Student: A phenylalanine on one of the target's helices sits surrounded by binder side chains. The target is the N-terminal SAM-like domain of a phage integrase from Thomasclavelia cocleata, and the design is a 94-residue minibinder.

Target: MVFKNILNEVYYEYMEYEGKQVRGYNTIVYYENTMKNYIENSIGRMKIRFIKYKQLQDYFNELEKNKSHTTAVNAKKVIFATL

Starting binder: MTDDELADRLEAAVDPNGSPAWRRAFRRARRKARRRARRGRVRNPSYYMILLWLVALELGGEELSPEVRAAQEELDEDGGEDPAAVERFIEALR

Predicted structure:
């Protein structure tokens, strides 16, 4: 198993070894846009060993409030795929 | 308690007749946790499965009742290390 320990690193490993092979073009595009714009410089820097649901919930609620429902849903999809 | 024993108890606690969306989310999360086999990625592999399940529920538009939310928050404080919090979470699902 890879020794990476933050969400960002797990995401990039997933995309390299599985996601890009099994996901459609439009999914890859919104995954990469969501990652770049909302996750990479925020919750994506958290160590996956210590992520708790409260942190995820607070993050999703913040996106819903400050961005949009669609942005929050896309972030949930990317994070679920990554975990 | 083993990860499989916990998963069986969680599945049994979810109301099969009244919450098919919850059961689908649980099975999706259990399957994903098994496939990933992410030893060392979280402090408690059983908590990791619960975390995945909660995210899957949220993706499906499901909300936690206040009782389940309170039990989840207690469970969250130590990442599932307190067996009493785990038991209270299972009971809250019923």
């Amino acid at each position: 198993m890879v020794f990476k320990n933050i969400l960002n690193e797990v995401y990039y490993e997933y995309m390299e070894y599985e996601g890009k092979q099994v996901r459609g073009y439009n999914t890859i595009v919104y995954y990469e846009n969501t990652m770049k714009n909302y996750i990479e410089n925020s919750i994506g820097r958290m160590k996956i060993r210590f992520i708790k649901y409260k942190q995820l919930q607070d993050y999703f609620n913040e996106l819903e409030k400050n961005k949009s429902h669609t942005t929050a849903v896309n972030a949930k999809k990317v994070i679920f795929a990554t975990l | 308690m083993t990860d499989d024993e916990l998963a069986d108890r969680l599945e049994a606690a979810v109301d099969p007749n009244g919450s098919p969306a919850w059961r689908r989310a649980f099975r999706r999360a259990r399957r994903k946790a098994r496939r990933r086999a992410r030893r060392g990625r979280v402090r408690n592999p059983s908590y990791y499965m619960i975390l995945l399940w909660l995210v899957a529920l949220e993706l499906g538009g499901e909300e936690l009742s206040p009782e389940v939310r309170a039990a989840q928050e207690e469970l969250d404080e130590d990442g599932g290390e307190d067996p009493a919090a785990v038991e209270r979470f299972i009971e809250a699902l019923r």

Tutor: That is the target's Phe80, which meets the binder's second and third helices, while the target's Tyr53 meets the third and fourth. All structures and binding effects here are computed predictions, not measurements.

Student: Does mutating the binder's aspartate 76 to histidine make it a better binder?

Tutor: No, it is predicted to be a far worse one. On the fourth helix, Asp76 lies against the target's Lys52 and Tyr53 and hydrogen-bonds to the backbone of Tyr53 and Lys54. Histidine keeps no steady contact, and the binder's Arg35 loses its salt bridge to the target's Glu18. A compact carboxylate probably suits those backbone amides better than a ring.

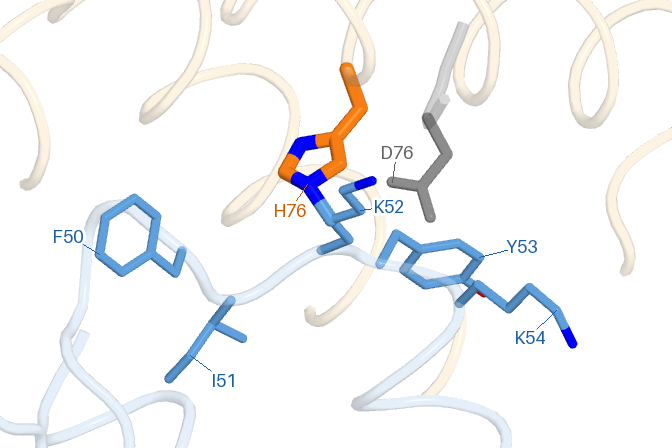
Aspartate 76 to histidine, with the old side chain gray, the new one orange, and target residues including Lys52, Tyr53 and Lys54 blue. In every panel, a dashed line is a polar contact in that particular model; the text follows the consensus of the predictions, so the two can differ.

Student: Can you tell me whether glutamine 72 to glycine damages the interface?

Tutor: Yes, predicted binding suffers badly. Gln72, also on the fourth helix, rests against the target's Tyr53. With glycine, the binder cannot be placed reliably. Losing the side chain and loosening the helix could both contribute.

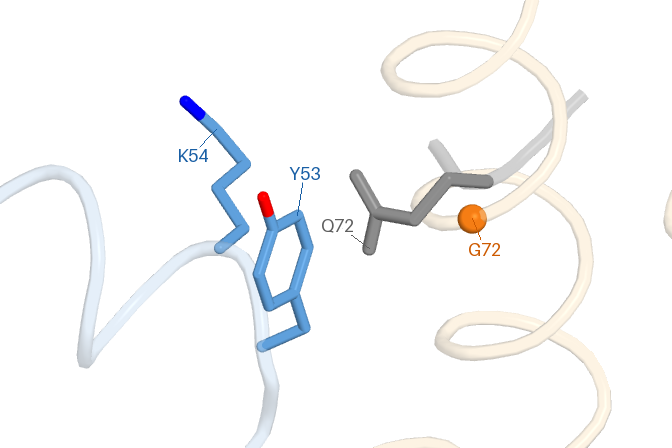
Glutamine 72 to glycine, beside the target's Tyr53 and Lys54.

Student: For binding, is leucine 59 to glutamate an upgrade or a downgrade?

Tutor: A predicted downgrade. Leu59, on the third helix, touches the target's Lys76, Lys77 and Phe80, whereas glutamate keeps only Lys77. An acid looks attractive beside lysines, but this one forms no salt bridge, and covering Phe80 seems to matter more.

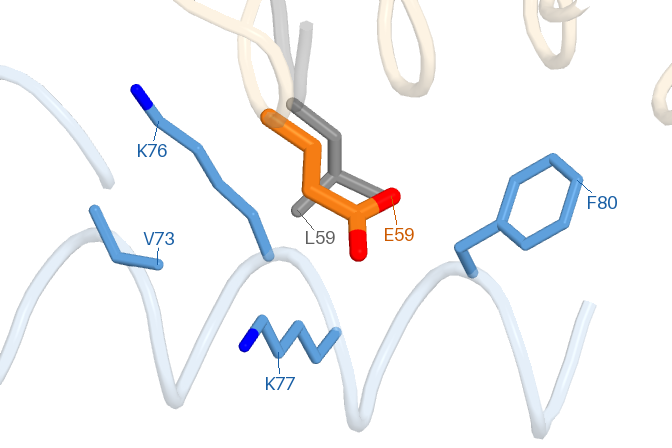
Leucine 59 to glutamate, near the target's Lys76, Lys77 and Phe80.

Student: Does aspartate 76 to lysine improve the binder?

Tutor: No, this candidate is predicted to be much worse, and it has no dependable bound arrangement. Lysine's side chain cannot accept the hydrogen bonds that aspartate takes from the target's backbone, and the target's Lys52 and Lys54 may repel it.

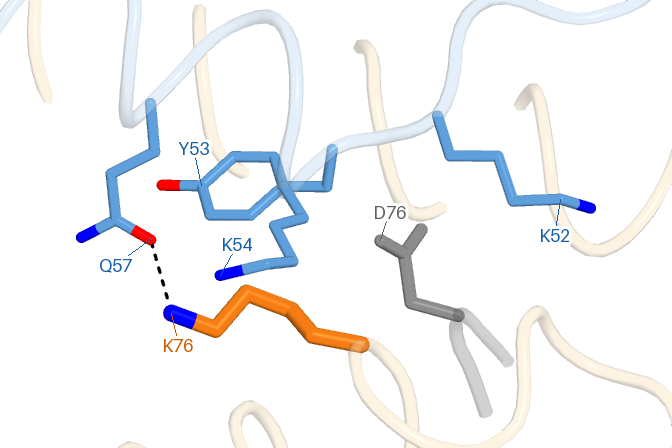
Aspartate 76 to lysine, with the target's Lys52, Tyr53, Lys54 and Gln57.

Student: Would valine 55 to phenylalanine damage the interface?

Tutor: No, it is expected to benefit binding. From the third helix, Val55 reaches only the target's Tyr53 and Phe80. Phenylalanine extends among Leu56, Phe60, Lys76, Ile79, Phe80 and Leu83, apparently filling a largely hydrophobic pocket in the target. The binder's Tyr48 and Leu51 also gain contact with the target's Ile51. This candidate replaces the starting design as the reference, on which further mutations are made and judged.

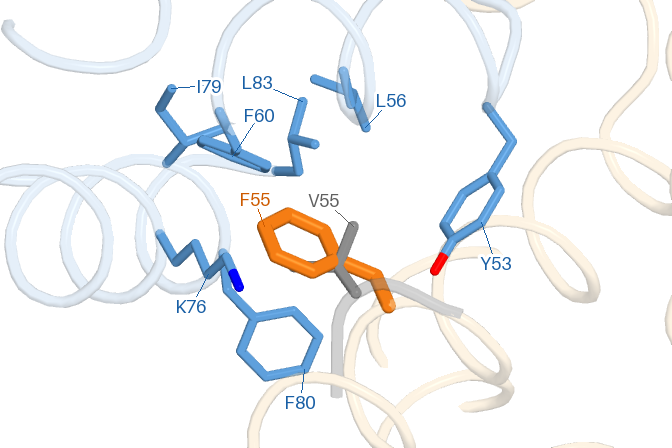
Valine 55 to phenylalanine, among target residues including Leu56, Phe60, Ile79 and Phe80.

Student: Is leucine 54 to valine an upgrade or a downgrade?

Tutor: An upgrade, by prediction. Both residues lean on the target's Tyr53 from the third helix, and valine actually loses a hydrogen bond that leucine's backbone makes to it. The contacts do not explain the gain. The reference now carries Val54 and Phe55.

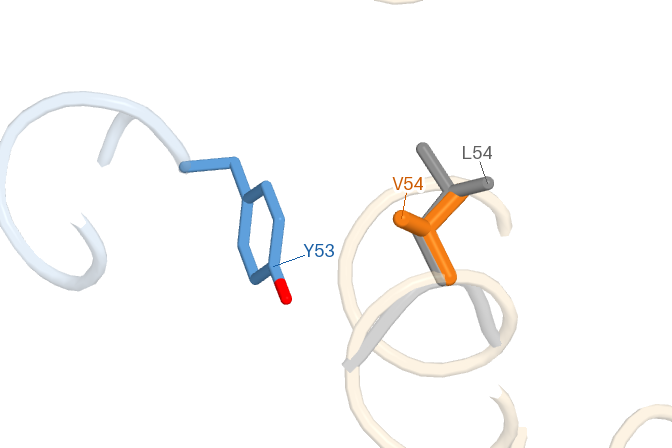
Leucine 54 to valine, next to the target's Tyr53.

Student: Does changing phenylalanine 55 to valine again make a better binder?

Tutor: No, a far worse one in the predictions. The ring that spans the target's pocket is gone, and no trustworthy placement emerges. The starting design does dock with Val55 beside Leu54, so the shorter Val54 may leave the binder more dependent on the ring.

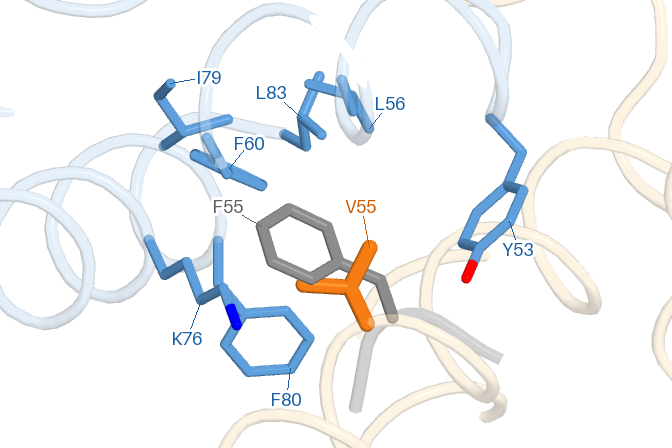
Phenylalanine 55 to valine, among target residues including Tyr53, Phe60, Ile79 and Phe80.

Student: Can you say whether lysine 32 to methionine harms the interface?

Tutor: Yes, modelled binding suffers. Lys32, on the second helix, lies against the target's Phe80 and hydrogen-bonds to the backbone of Phe80 and Ala81. Methionine preserves the packing but loses those bonds. They sit at a helix end, where exposed carbonyls probably favor a positively charged donor.

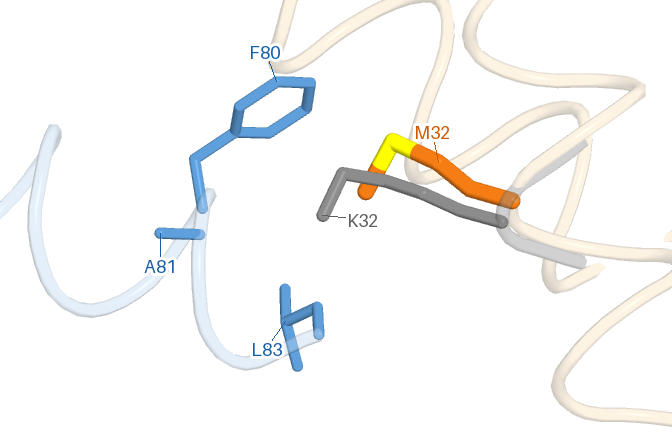
Lysine 32 to methionine, by the target's Phe80, Ala81 and Leu83.

Student: Is phenylalanine 55 to methionine a step up or down for binding?

Tutor: A predicted step down. Methionine still reaches the target's Tyr53, Phe60, Lys76 and Phe80, but misses Leu56, Ile79 and Leu83. A slim, flexible chain seems to fill this pocket less completely than a broad ring.

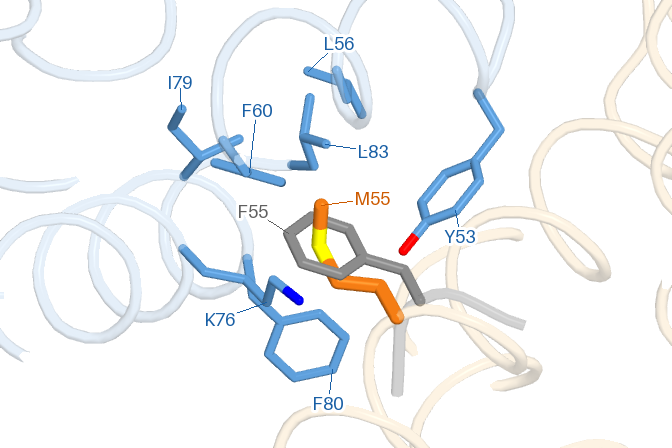
Phenylalanine 55 to methionine, with target residues including Leu56, Phe60, Ile79 and Leu83.

Student: Does arginine 43 to lysine make this a better binder?

Tutor: No, it is predicted to be about the same, so the reference keeps arginine. Either loop residue lies against the target's Arg49 and Phe50 and pairs its backbone with that of Arg49. None of this appears to require arginine's particular tip.

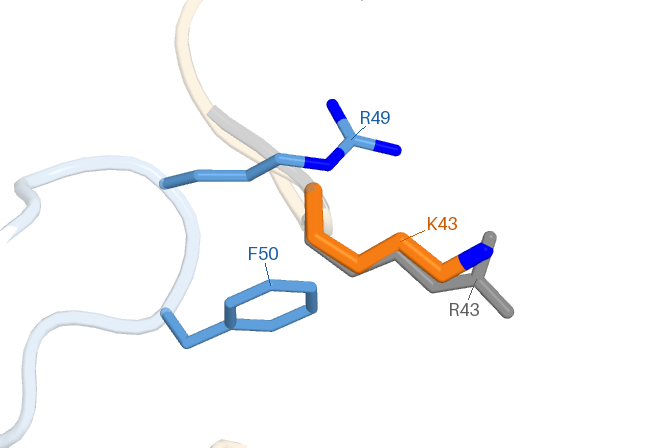
Arginine 43 to lysine, alongside the target's Arg49 and Phe50.

Student: Would leucine 52 to phenylalanine hurt the interface?

Tutor: Yes, binding is expected to suffer greatly. Leu52, on the third helix, fits against the target's Phe80 and Leu83, and with phenylalanine no convincing complex forms. Unlike position 55, this spot may have no room for a ring.

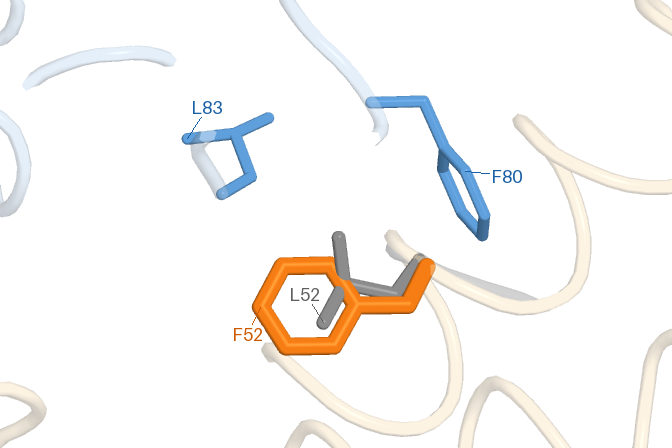
Leucine 52 to phenylalanine, with the target's Phe80 and Leu83.

Student: Is the alanine 56 to leucine candidate an upgrade or a downgrade?

Tutor: A large computed downgrade. Both side chains touch the target's Phe80 from the third helix, but with leucine the binder's loop residues Gly40 and Arg43 lose their hold on the target's Arg49. The extra bulk may shift the binder enough to disturb that loop.

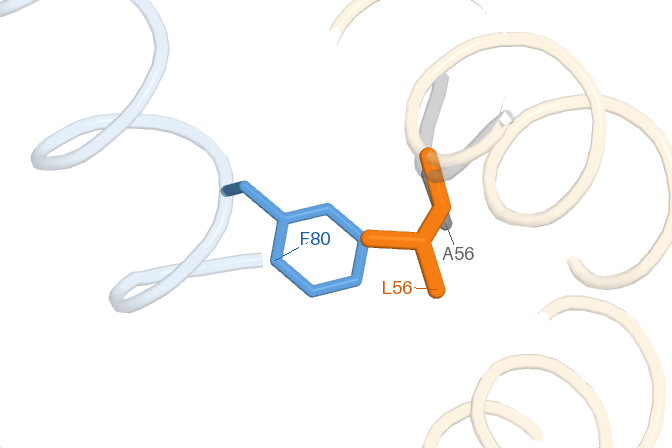
Alanine 56 to leucine, beside the target's Phe80.

Student: Does arginine 28 to isoleucine improve binding?

Tutor: No, predicted binding is much the same, and the reference stays. This second-helix position touches the target's Phe80 either way, which suggests that the contact needs no charge.

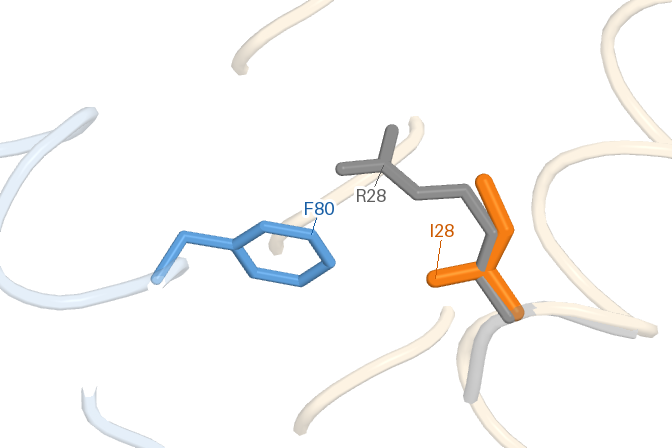
Arginine 28 to isoleucine, near the target's Phe80.

Student: Can you tell me whether arginine 28 to lysine damages the interface?

Tutor: No, binding is expected to hold, though without a gain to carry forward. Lysine meets the target's Phe80 as arginine and isoleucine do, so some hydrocarbon against the ring may be enough.

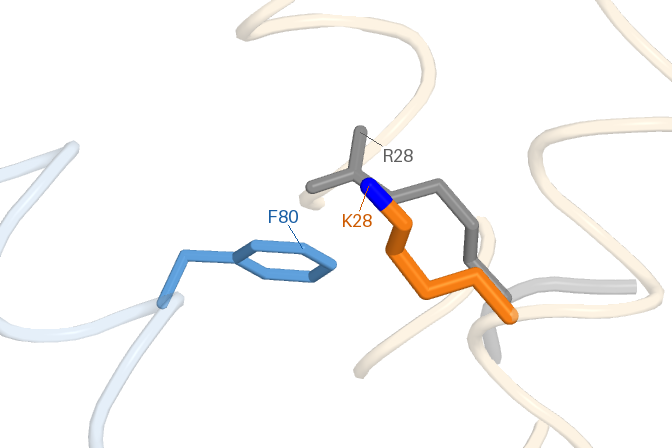
Arginine 28 to lysine, next to the target's Phe80.

Student: For binding, is glutamine 72 to valine an upgrade or a downgrade?

Tutor: A steep predicted downgrade. In the reference, Gln72 only grazes the target's Tyr53. Valine makes fuller contact, yet the binder's loop loses its hydrogen bonds to the target's Arg49 and its packing against Phe50. Valine and glycine both favor helices less than glutamine does, so this position may mainly support the binder's own shape.

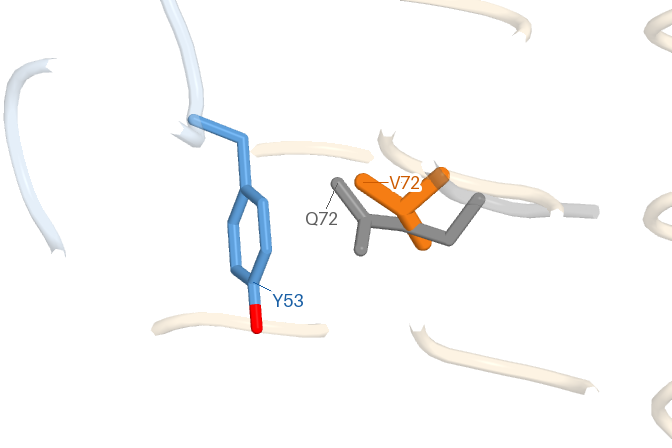
Glutamine 72 to valine, beside the target's Tyr53.

Student: Does lysine 32 to glutamine make a better binder?

Tutor: No, it is modelled as far worse. Glutamine keeps the hydrogen bonds to the backbone of the target's Phe80 and Ala81 and adds one to Leu83. However, its packing moves from Phe80 to Leu83, and the binder's loop loses its bonds to the target's Arg49. Since methionine also loses ground, lysine's charge and reach together may be what counts.

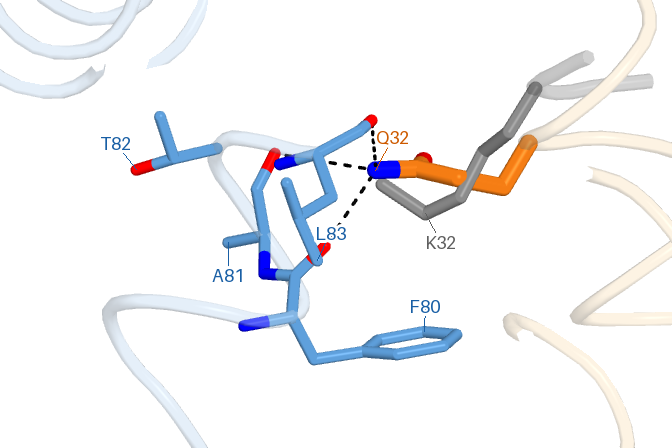
Lysine 32 to glutamine, with the target's Phe80, Ala81, Thr82 and Leu83.

Student: Which design comes out best overall?

Tutor: The one combining valine 55 to phenylalanine with leucine 54 to valine. It is predicted to bind far better than the start, and its interface is modelled with confidence.

Final binder: MTDDELADRLEAAVDPNGSPAWRRAFRRARRKARRRARRGRVRNPSYYMILLWVFALELGGEELSPEVRAAQEELDEDGGEDPAAVERFIEALR

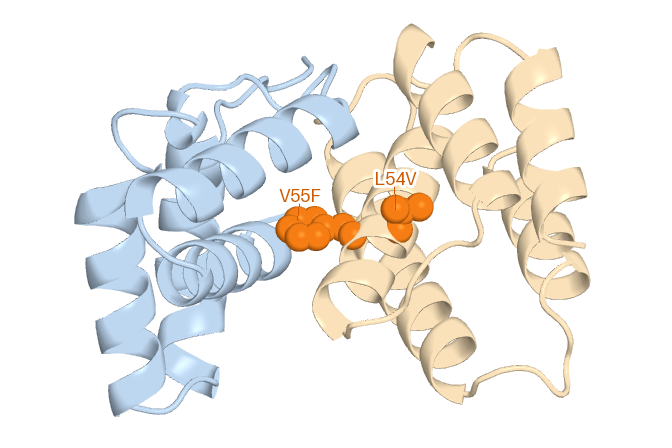
The final complex, with the target pale blue, the binder pale orange, and the changed side chains, Val54 and Phe55, as orange spheres.

Student: So what does this target want from a binder?

Tutor: The predictions favor a hydrophobic third helix spanning the target's Tyr53 and Phe80, with an aromatic ring at binder position 55 filling the pocket between them. Around it, they prefer leucine at 52 and 59, valine at 54 and a small alanine at 56. At the edges, they favor the binder's Lys32 and Asp76 bonding to the target's backbone, glutamine at 72, and a loop that stays against the target's Arg49.

Binder position 28 tolerates isoleucine or lysine, and 43 tolerates lysine. The predictions argue against extra bulk at 52 or 56, a smaller residue at 55, an acid at 59, glycine or valine at 72, and giving up the positive charge at 32 or the carboxylate at 76.